The binder covers a polar, strongly charged face of the target, adenosylcobinamide kinase from an unclassified Corynebacterium. This face includes the glycine-rich loop near the start of the chain, a helix rich in arginine, and a group of aspartates. Beside them lies a more hydrophobic area of aromatic, alanine and proline residues. Kinases of this family use the glycine-rich loop to bind nucleotide.

Target sequence: MRTLILGGARSGKSSFAENLIGEASCLYIATARPTPGDYDFAERIARHKSRRPAHWFTEQERDLLEILEEYTRPQSHRPEVDYILVDDLGTWLSYQYDIHKAWDKPRGSLHHLFDELVAKISAFPSTIDLIFVSPEVGMGIIPEYHAGRLFRDELGLLNQMIASAVDRSLFVVAGQALELHKSYD

The starting design was a minibinder of 71 residues that met this face with its first helix, the loop after it, and its third helix.

Starting binder sequence: PTPEELRHALFPYLGQFVSLARSDDPDSLDANDPRSREKVRSKLEEFARKNPGISERAVEEAMSVFEAFRN

Co-folded model of the target and the binder:
């Protein structure tokens, strides 16, 4: 099963995703990328890892698209797991803007990466449950500057595209989930 | 350095705060909390002081990505 989990800040969305998996085997994909020499961030990463089950694998260096592609190939050095948890699409997207130097570019400059992610989800093996966590940022205030407006608008579009590619979407608020139903079009 | 080069130095530094803003962790930053916003702003301003040529506008552009998580 493929699941998208949406929520605002402090919604419980990441904890909800972890509780769905429980004690099952999991590859946790951390999408955040630390700035070199930032000891506060490194300590936070270690604290987050210690809260996850000790038997989970963690990927924190390779790109999401590379990892998903690897699972469509014959077995290699990848972990054997029941679940893959991607935490989260917001930090994945911000990193794509960083490495493509696109923060000052108009909307649409990274849509080829959105299309590629959707294609990899569609090709992903049905034997592994795939869970995406993503921030919902479209219900808040509109940022005053271009970079914030770009991020808000493009993450909103990415969330729509992923929702159309997965089997179910959940909106988490106050630690509880509402199931979002696909429209028929 | 061009304005583009300065933004490219600042935005990767912001990425850690975007990650913190999404967290359910009690130690996380909350974009709805003015104290969290001031903490992020202060860190971005400190980075800009250490990297001459980063404008106040570039700091505001980066800060606006963190503020996108306000609801």

All the structures and outcomes described here were computed by a structure prediction model, and none has been tested by experiment.

In the starting model, the binder's first helix placed Phe11 against the target's Trp103 and Ala147, and paired Arg7 with Asp104 and Arg22 with Asp87 and Asp88. In the loop that followed, the side chain of Asp24 hydrogen-bonded to the backbone of target Gly12 and Ser14, while Asp25 reached His48 and Arg51. On the third helix, Glu61, Ser64, Val65 and Phe69 lay along the target's Tyr145, Ala147, Gly148 and Phe151.

The first candidate carried R22K, D24Q and D25R, at the end of the first helix and in the loop after it. It was predicted to bind far more weakly than the starting design, which remained the best design so far. The model found no reliable placement, so no new contacts can be described. Asp25 had formed a salt bridge with the target's Arg51, and an arginine there would probably have set like charges against each other. The three substitutions were not separated.

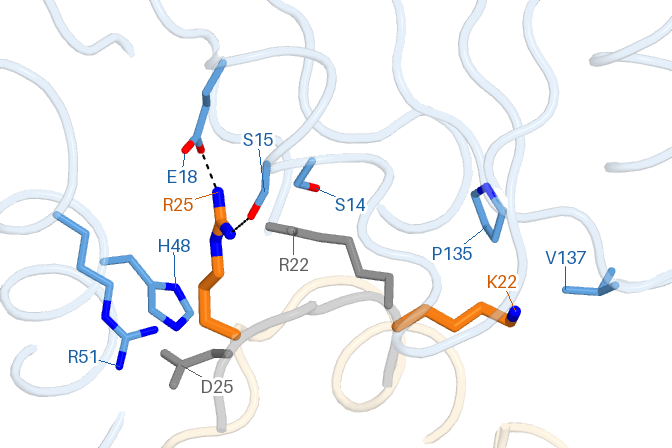
The binder substitutions R22K and D25R, with the old side chains in gray, the new ones in orange, and target residues Ser14, Ser15, Glu18, His48, Arg51, Pro135 and Val137 in blue. Dashes in these pictures mark polar contacts in a single prediction; some don't hold up in repeat predictions, and the text doesn't count them.

The next candidate combined D25E in the loop with R57T and E61I on the third helix. Predicted binding was again far weaker, and the starting design was kept. The model did not settle on a pose. D25E preserved the charge, but E61I replaced a side chain that had hydrogen-bonded to the backbone of target His146 and Ala147. Isoleucine cannot form such bonds, which may have contributed, as may the loss of Arg57's packing on Tyr145.

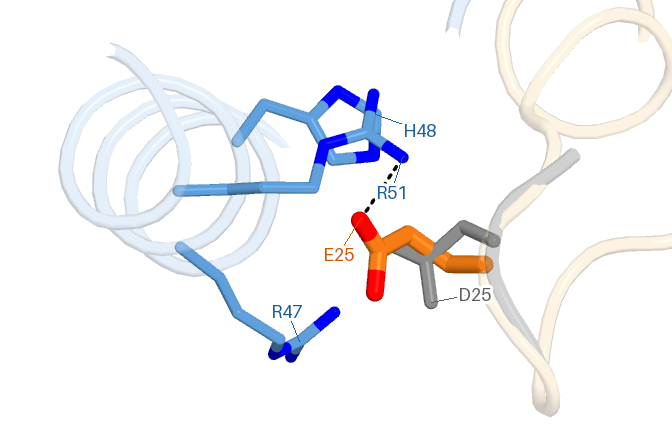
The binder substitution D25E beside target residues Arg47, His48 and Arg51.

Q16Y, on the first helix, and D25Y, in the loop, were tried together. The pair was predicted to be harmful, though here the model still gave a clear pose, and the starting design stayed in place. Gln16 had hydrogen-bonded to the target's Asp38; Tyr16 lay against Arg44 instead. Tyr25 packed on Arg47, His48 and Arg51 and hydrogen-bonded to the backbone of Arg47, but the salt bridge from Asp25 to Arg51 was gone. The extra aromatic contact probably did not repay the lost charge pairing.

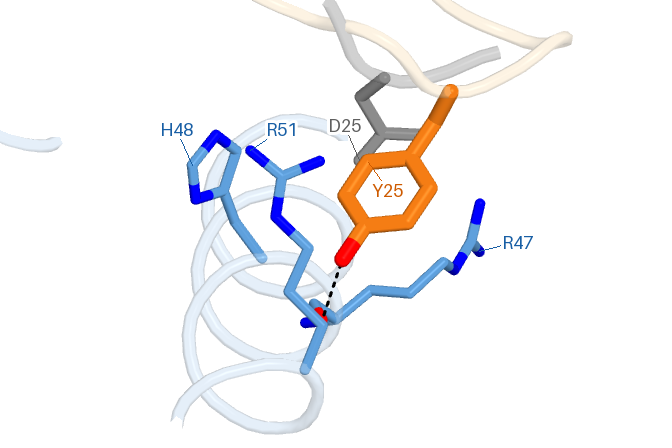
The binder substitution D25Y beside target residues Arg47, His48 and Arg51.

Another candidate brought together R22M on the first helix, K43R on the second and E61A on the third. It was predicted to bind far more weakly, and nothing was carried forward. No dependable pose emerged. Lys43 had made no steady contact with the target, so attention falls on the other two positions. Both exchanged a polar side chain for a nonpolar one, giving up Arg22's pairing with Asp87 and Asp88 and Glu61's hydrogen bonds, a likely but unproven cause.

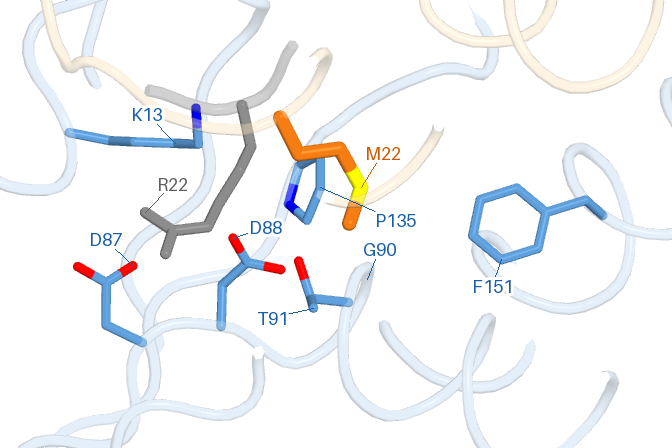
The binder substitution R22M, with target residues Lys13, Asp87, Asp88, Gly90, Thr91, Pro135 and Phe151.

S19A, on the first helix, was paired with V65M, on the third. Predicted binding was much weaker, and the best design so far did not change. Ser19 had hydrogen-bonded to the target's Arg44, which alanine's side chain cannot do. Val65 had packed on Trp103, Ala147 and Phe151, where the longer methionine may have fitted poorly. With no confident model of the new complex, neither substitution could be singled out.

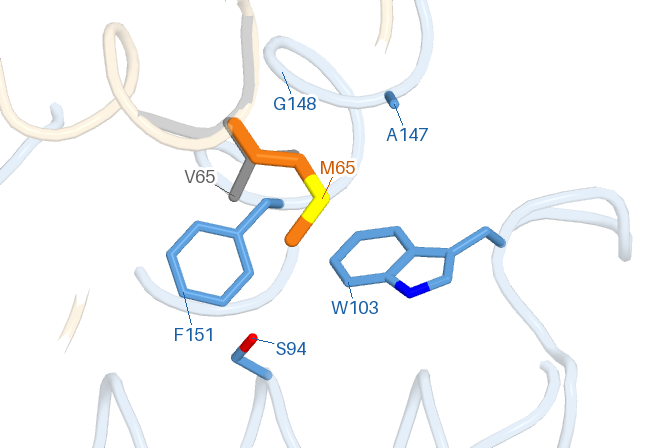
The binder substitution V65M beside target residues Ser94, Trp103, Ala147, Gly148 and Phe151.

A21G and E67S came next, one on the first helix and one on the third. Together they were predicted to weaken binding, and the starting design was retained. Both original residues had touched the target only marginally, Ala21 at Ala9 and Glu67 at Ile141. The larger changes lay elsewhere: Leu20 no longer packed on Arg44, and Glu61 lost its contacts with His146 while gaining one with Ala147. Glycine tends to loosen a helix, which might explain these shifts, but the contacts alone do not settle the matter.

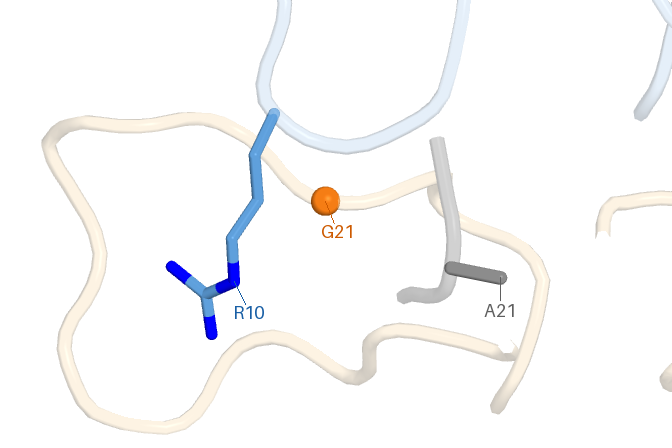
The binder substitution A21G near target residue Arg10, with the old binder laid onto the new pose.

In the loop, D24N was combined with P26T. The candidate was predicted to bind more weakly, so neither substitution was kept. Asp24 had hydrogen-bonded to the backbone of target Gly12 and Ser14, whereas Asn24 held no steady contact. The whole binder also shifted: Leu14 moved onto Trp103, while His8 left Lys101 and Phe11 left Ala147. The loss of the loop's grip was probably part of the cause, though Pro26 had changed as well.

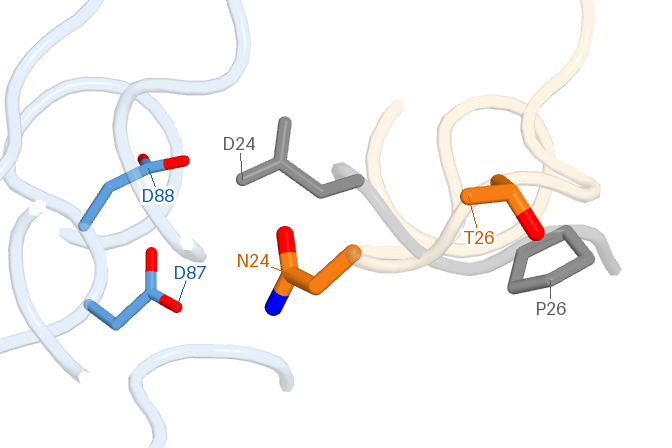
The binder substitutions D24N and P26T, with target residues Asp87 and Asp88 and the old binder laid onto the new pose.

A further candidate carried R22I on the first helix and R57A on the third. It was predicted to bind far more weakly than the starting design, which was kept. No trustworthy pose was obtained. Isoleucine could neither pair with nor hydrogen-bond to target Asp87 and Asp88, as Arg22 had been placed to do, and this probably counted against it. Alanine also gave up Arg57's packing on Tyr145, so the blame remains shared.

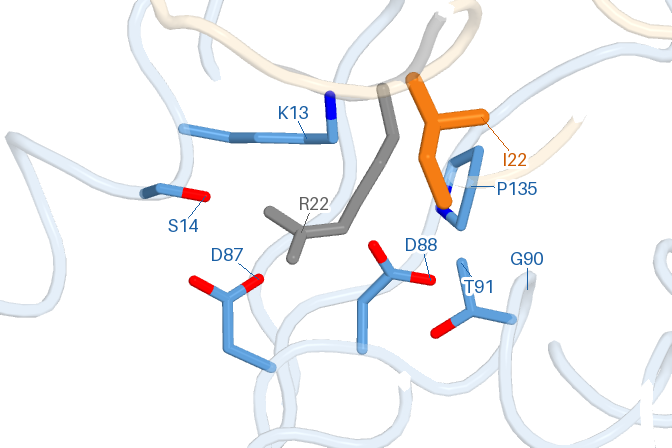
The binder substitution R22I, with target residues Lys13, Ser14, Asp87, Asp88, Gly90, Thr91 and Pro135.

R22S and D24Q were then tried together. Predicted binding was far stronger, and this candidate, with both substitutions, became the best design so far. Ser22 gave up the salt bridges but hydrogen-bonded to the target's Asp88, and its backbone made a hydrogen bond to Lys13. Gln24 packed on Arg10, Lys13 and Ser14 in place of Asp24's hydrogen bonds. New contacts also appeared from Pro12 to Pro36, Tyr13 to Gly37 and Val18 to Ser94. A small polar residue at position 22 may have let the helix sit closer, but the two substitutions were not tested apart.

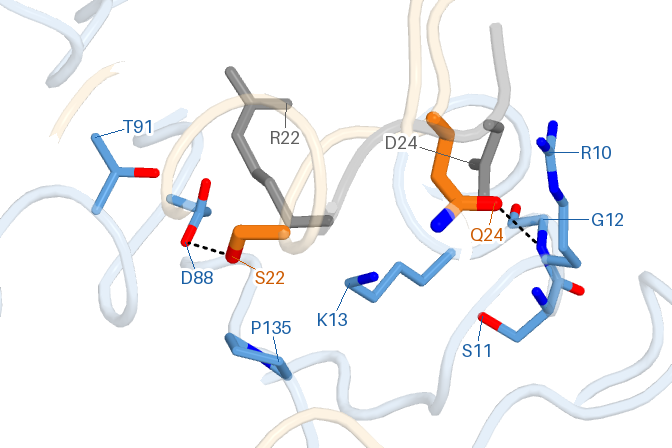
The binder substitutions R22S and D24Q, with target residues Arg10, Ser11, Gly12, Lys13, Asp88, Thr91 and Pro135.

From this new reference, Y13F on the first helix was joined with P26D in the loop. The pair was predicted to be very harmful, and both were dropped. Asp26 did gain a salt bridge with the target's Arg51. Against that, Phe13 kept only a slight contact with Pro36 where Tyr13 had packed on Pro36 and Gly37, Phe11 left Ala147, and Ser22 lost its hydrogen bond to Asp88. These losses point in the right direction but do not clearly account for so large a drop.

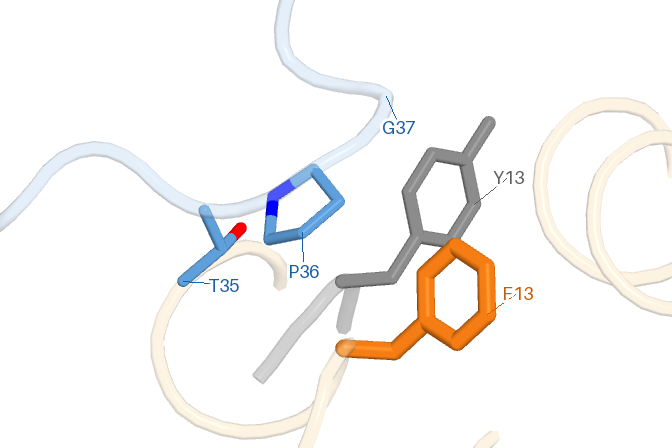
The binder substitution Y13F beside target residues Thr35, Pro36 and Gly37.

P26Y, in the loop, was tested with E60R, on the third helix. This candidate was predicted to bind far more weakly, leaving the best design so far unchanged. Pro26 had packed on the target's Arg51 and Glu60 on Tyr145, but the model gave no firm position for their replacements. Tyrosine is much bulkier than proline, and arginine reverses the charge of glutamate; either change could have disturbed the fit.

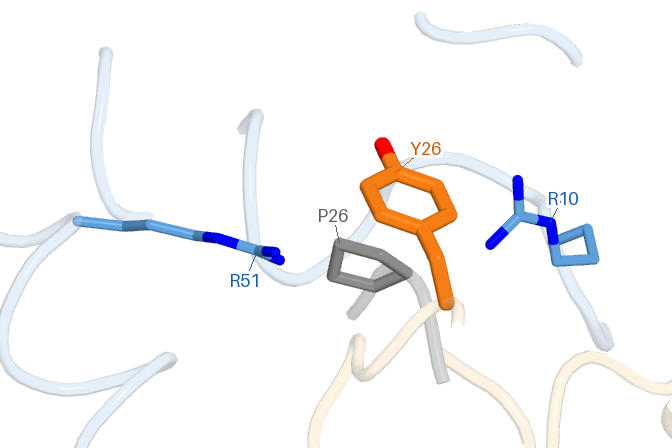
The binder substitution P26Y beside target residues Arg10 and Arg51.

Three substitutions followed together: R7N on the first helix, with E61W and E67M on the third. Predicted binding was far weaker, and none was carried forward. Arg7 had formed a salt bridge with the target's Asp104, which uncharged asparagine could not replace. Glu61 had hydrogen-bonded to the backbone of His146 and Ala147, while Glu67 had no steady contact to lose. The lost charge pair is a plausible cause, but the bulky tryptophan is another, and no reliable pose was available to choose between them.

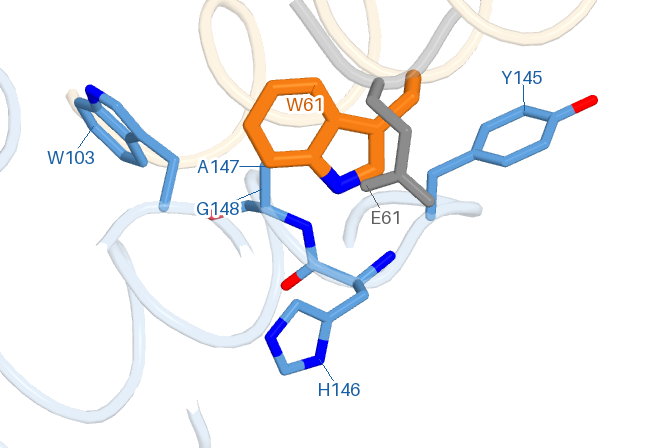
The binder substitution E61W, laid onto the earlier design's pose, with target residues Trp103, Tyr145, His146, Ala147 and Gly148.

F11W enlarged an aromatic residue on the first helix, and A68L enlarged a small one on the third. Together they were predicted to weaken binding greatly, and the best design so far stood. Phe11 had packed on the target's Trp103 and Ala147. Ala68 had only lightly touched Val137, Pro143, Gly148, Phe151 and Arg152. With so many residues near Ala68, there was probably little room for leucine, though the tryptophan may have been equally at fault and no confident pose was found.

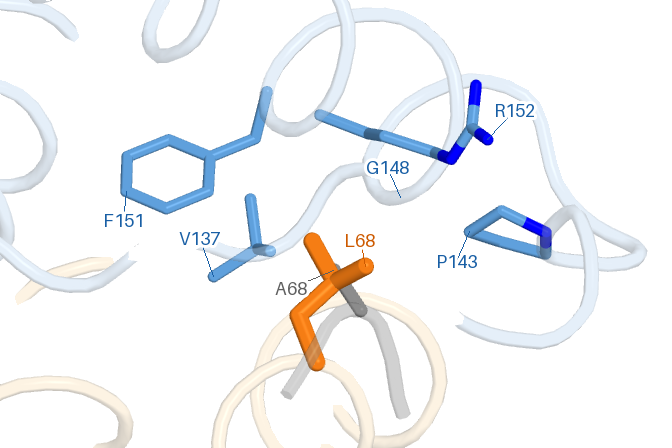
The binder substitution A68L, with target residues Val137, Pro143, Gly148, Phe151 and Arg152.

The next candidate carried P12E on the first helix, Q24D in the loop and E61Q on the third helix. It was predicted to bind more tightly, and all three substitutions entered the best design so far. Asp24, restored beside Ser22, formed a salt bridge with Lys13 and hydrogen-bonded to the backbone of target residues Arg10 to Ser14. Gln61 kept the hydrogen bonds to the backbone of His146 and Ala147, and Glu12 still packed on Pro36 and Asp98. Asp24's charge beside Lys13 probably helped, although its share was not isolated.

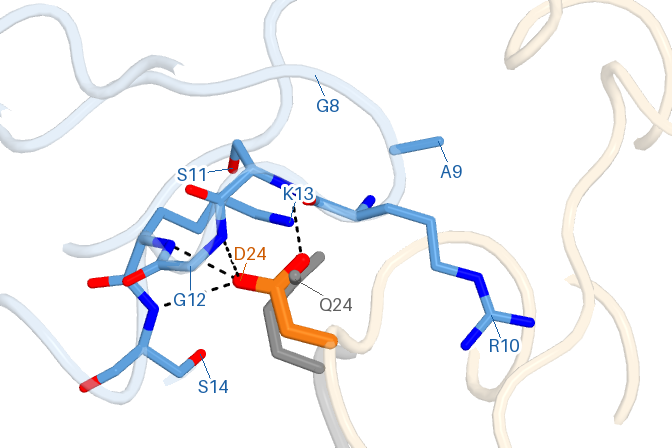
The binder substitution Q24D, with target residues Gly8, Ala9, Arg10, Ser11, Gly12, Lys13 and Ser14.

D25Y was tried again, now with E60V and S64M on the third helix. The combination was predicted to be severely harmful, and the previous design was kept. Asp25 had bound His48 and Arg51, Glu60 had packed on Tyr145, and Ser64 had hydrogen-bonded to the backbone of Gly148. All three replacements removed a polar or charged group suited to those neighbors, which is the likeliest common thread. No settled pose showed which mattered most.

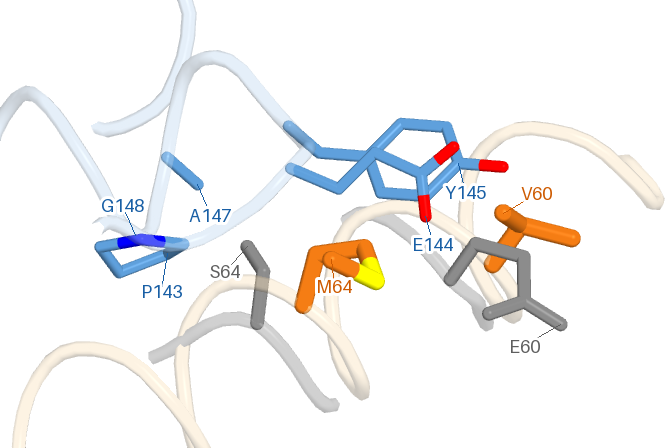
The binder substitutions E60V and S64M, laid onto the earlier design's pose, with target residues Pro143, Glu144, Tyr145, Ala147 and Gly148.

The best design overall was therefore the candidate that introduced P12E, Q24D and E61Q on top of R22S. It differed from the starting design at three positions, as P12E, R22S and E61Q, because residue 24 had returned to aspartate. It was predicted to bind far more tightly than the starting design.

Final binder sequence: PTPEELRHALFEYLGQFVSLASSDDPDSLDANDPRSREKVRSKLEEFARKNPGISERAVEQAMSVFEAFRN

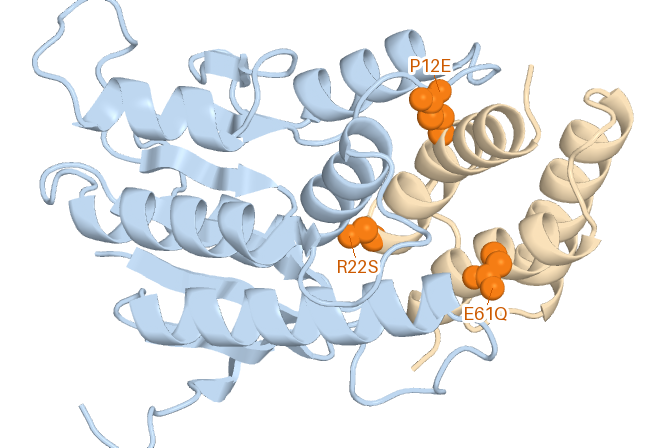
The whole final complex, with the target in pale blue, the binder in pale orange, and the side chains that differ from the starting design as orange spheres.

Taken together, the predictions favored a binder that answers this target's charges and exposed backbone with small, well-placed polar groups. At position 22, near Lys13 and Asp88, serine was the one replacement found in a improved candidate; lysine, methionine and isoleucine appeared only in weaker ones. At position 24, aspartate suited the glycine-rich loop and Lys13 best in the final setting, although glutamine was also part of an improvement. Position 25 favored aspartate facing His48 and Arg51: every candidate with arginine, glutamate or tyrosine there was predicted to be worse.

On the third helix, position 61 needed a side chain able to hydrogen-bond to the backbone of His146 and Ala147. Glutamine did so in the best design, while isoleucine, alanine and tryptophan came only with losses. The predictions also favored keeping Arg7 opposite Asp104, Ser64 near Gly148, and Phe11 and Val65 against Trp103 and Ala147. They advised against added bulk at position 68 and against reversing charge beside the target's arginines. Most of these substitutions were tested in combination, so each preference is a guide for further design, not an isolated effect.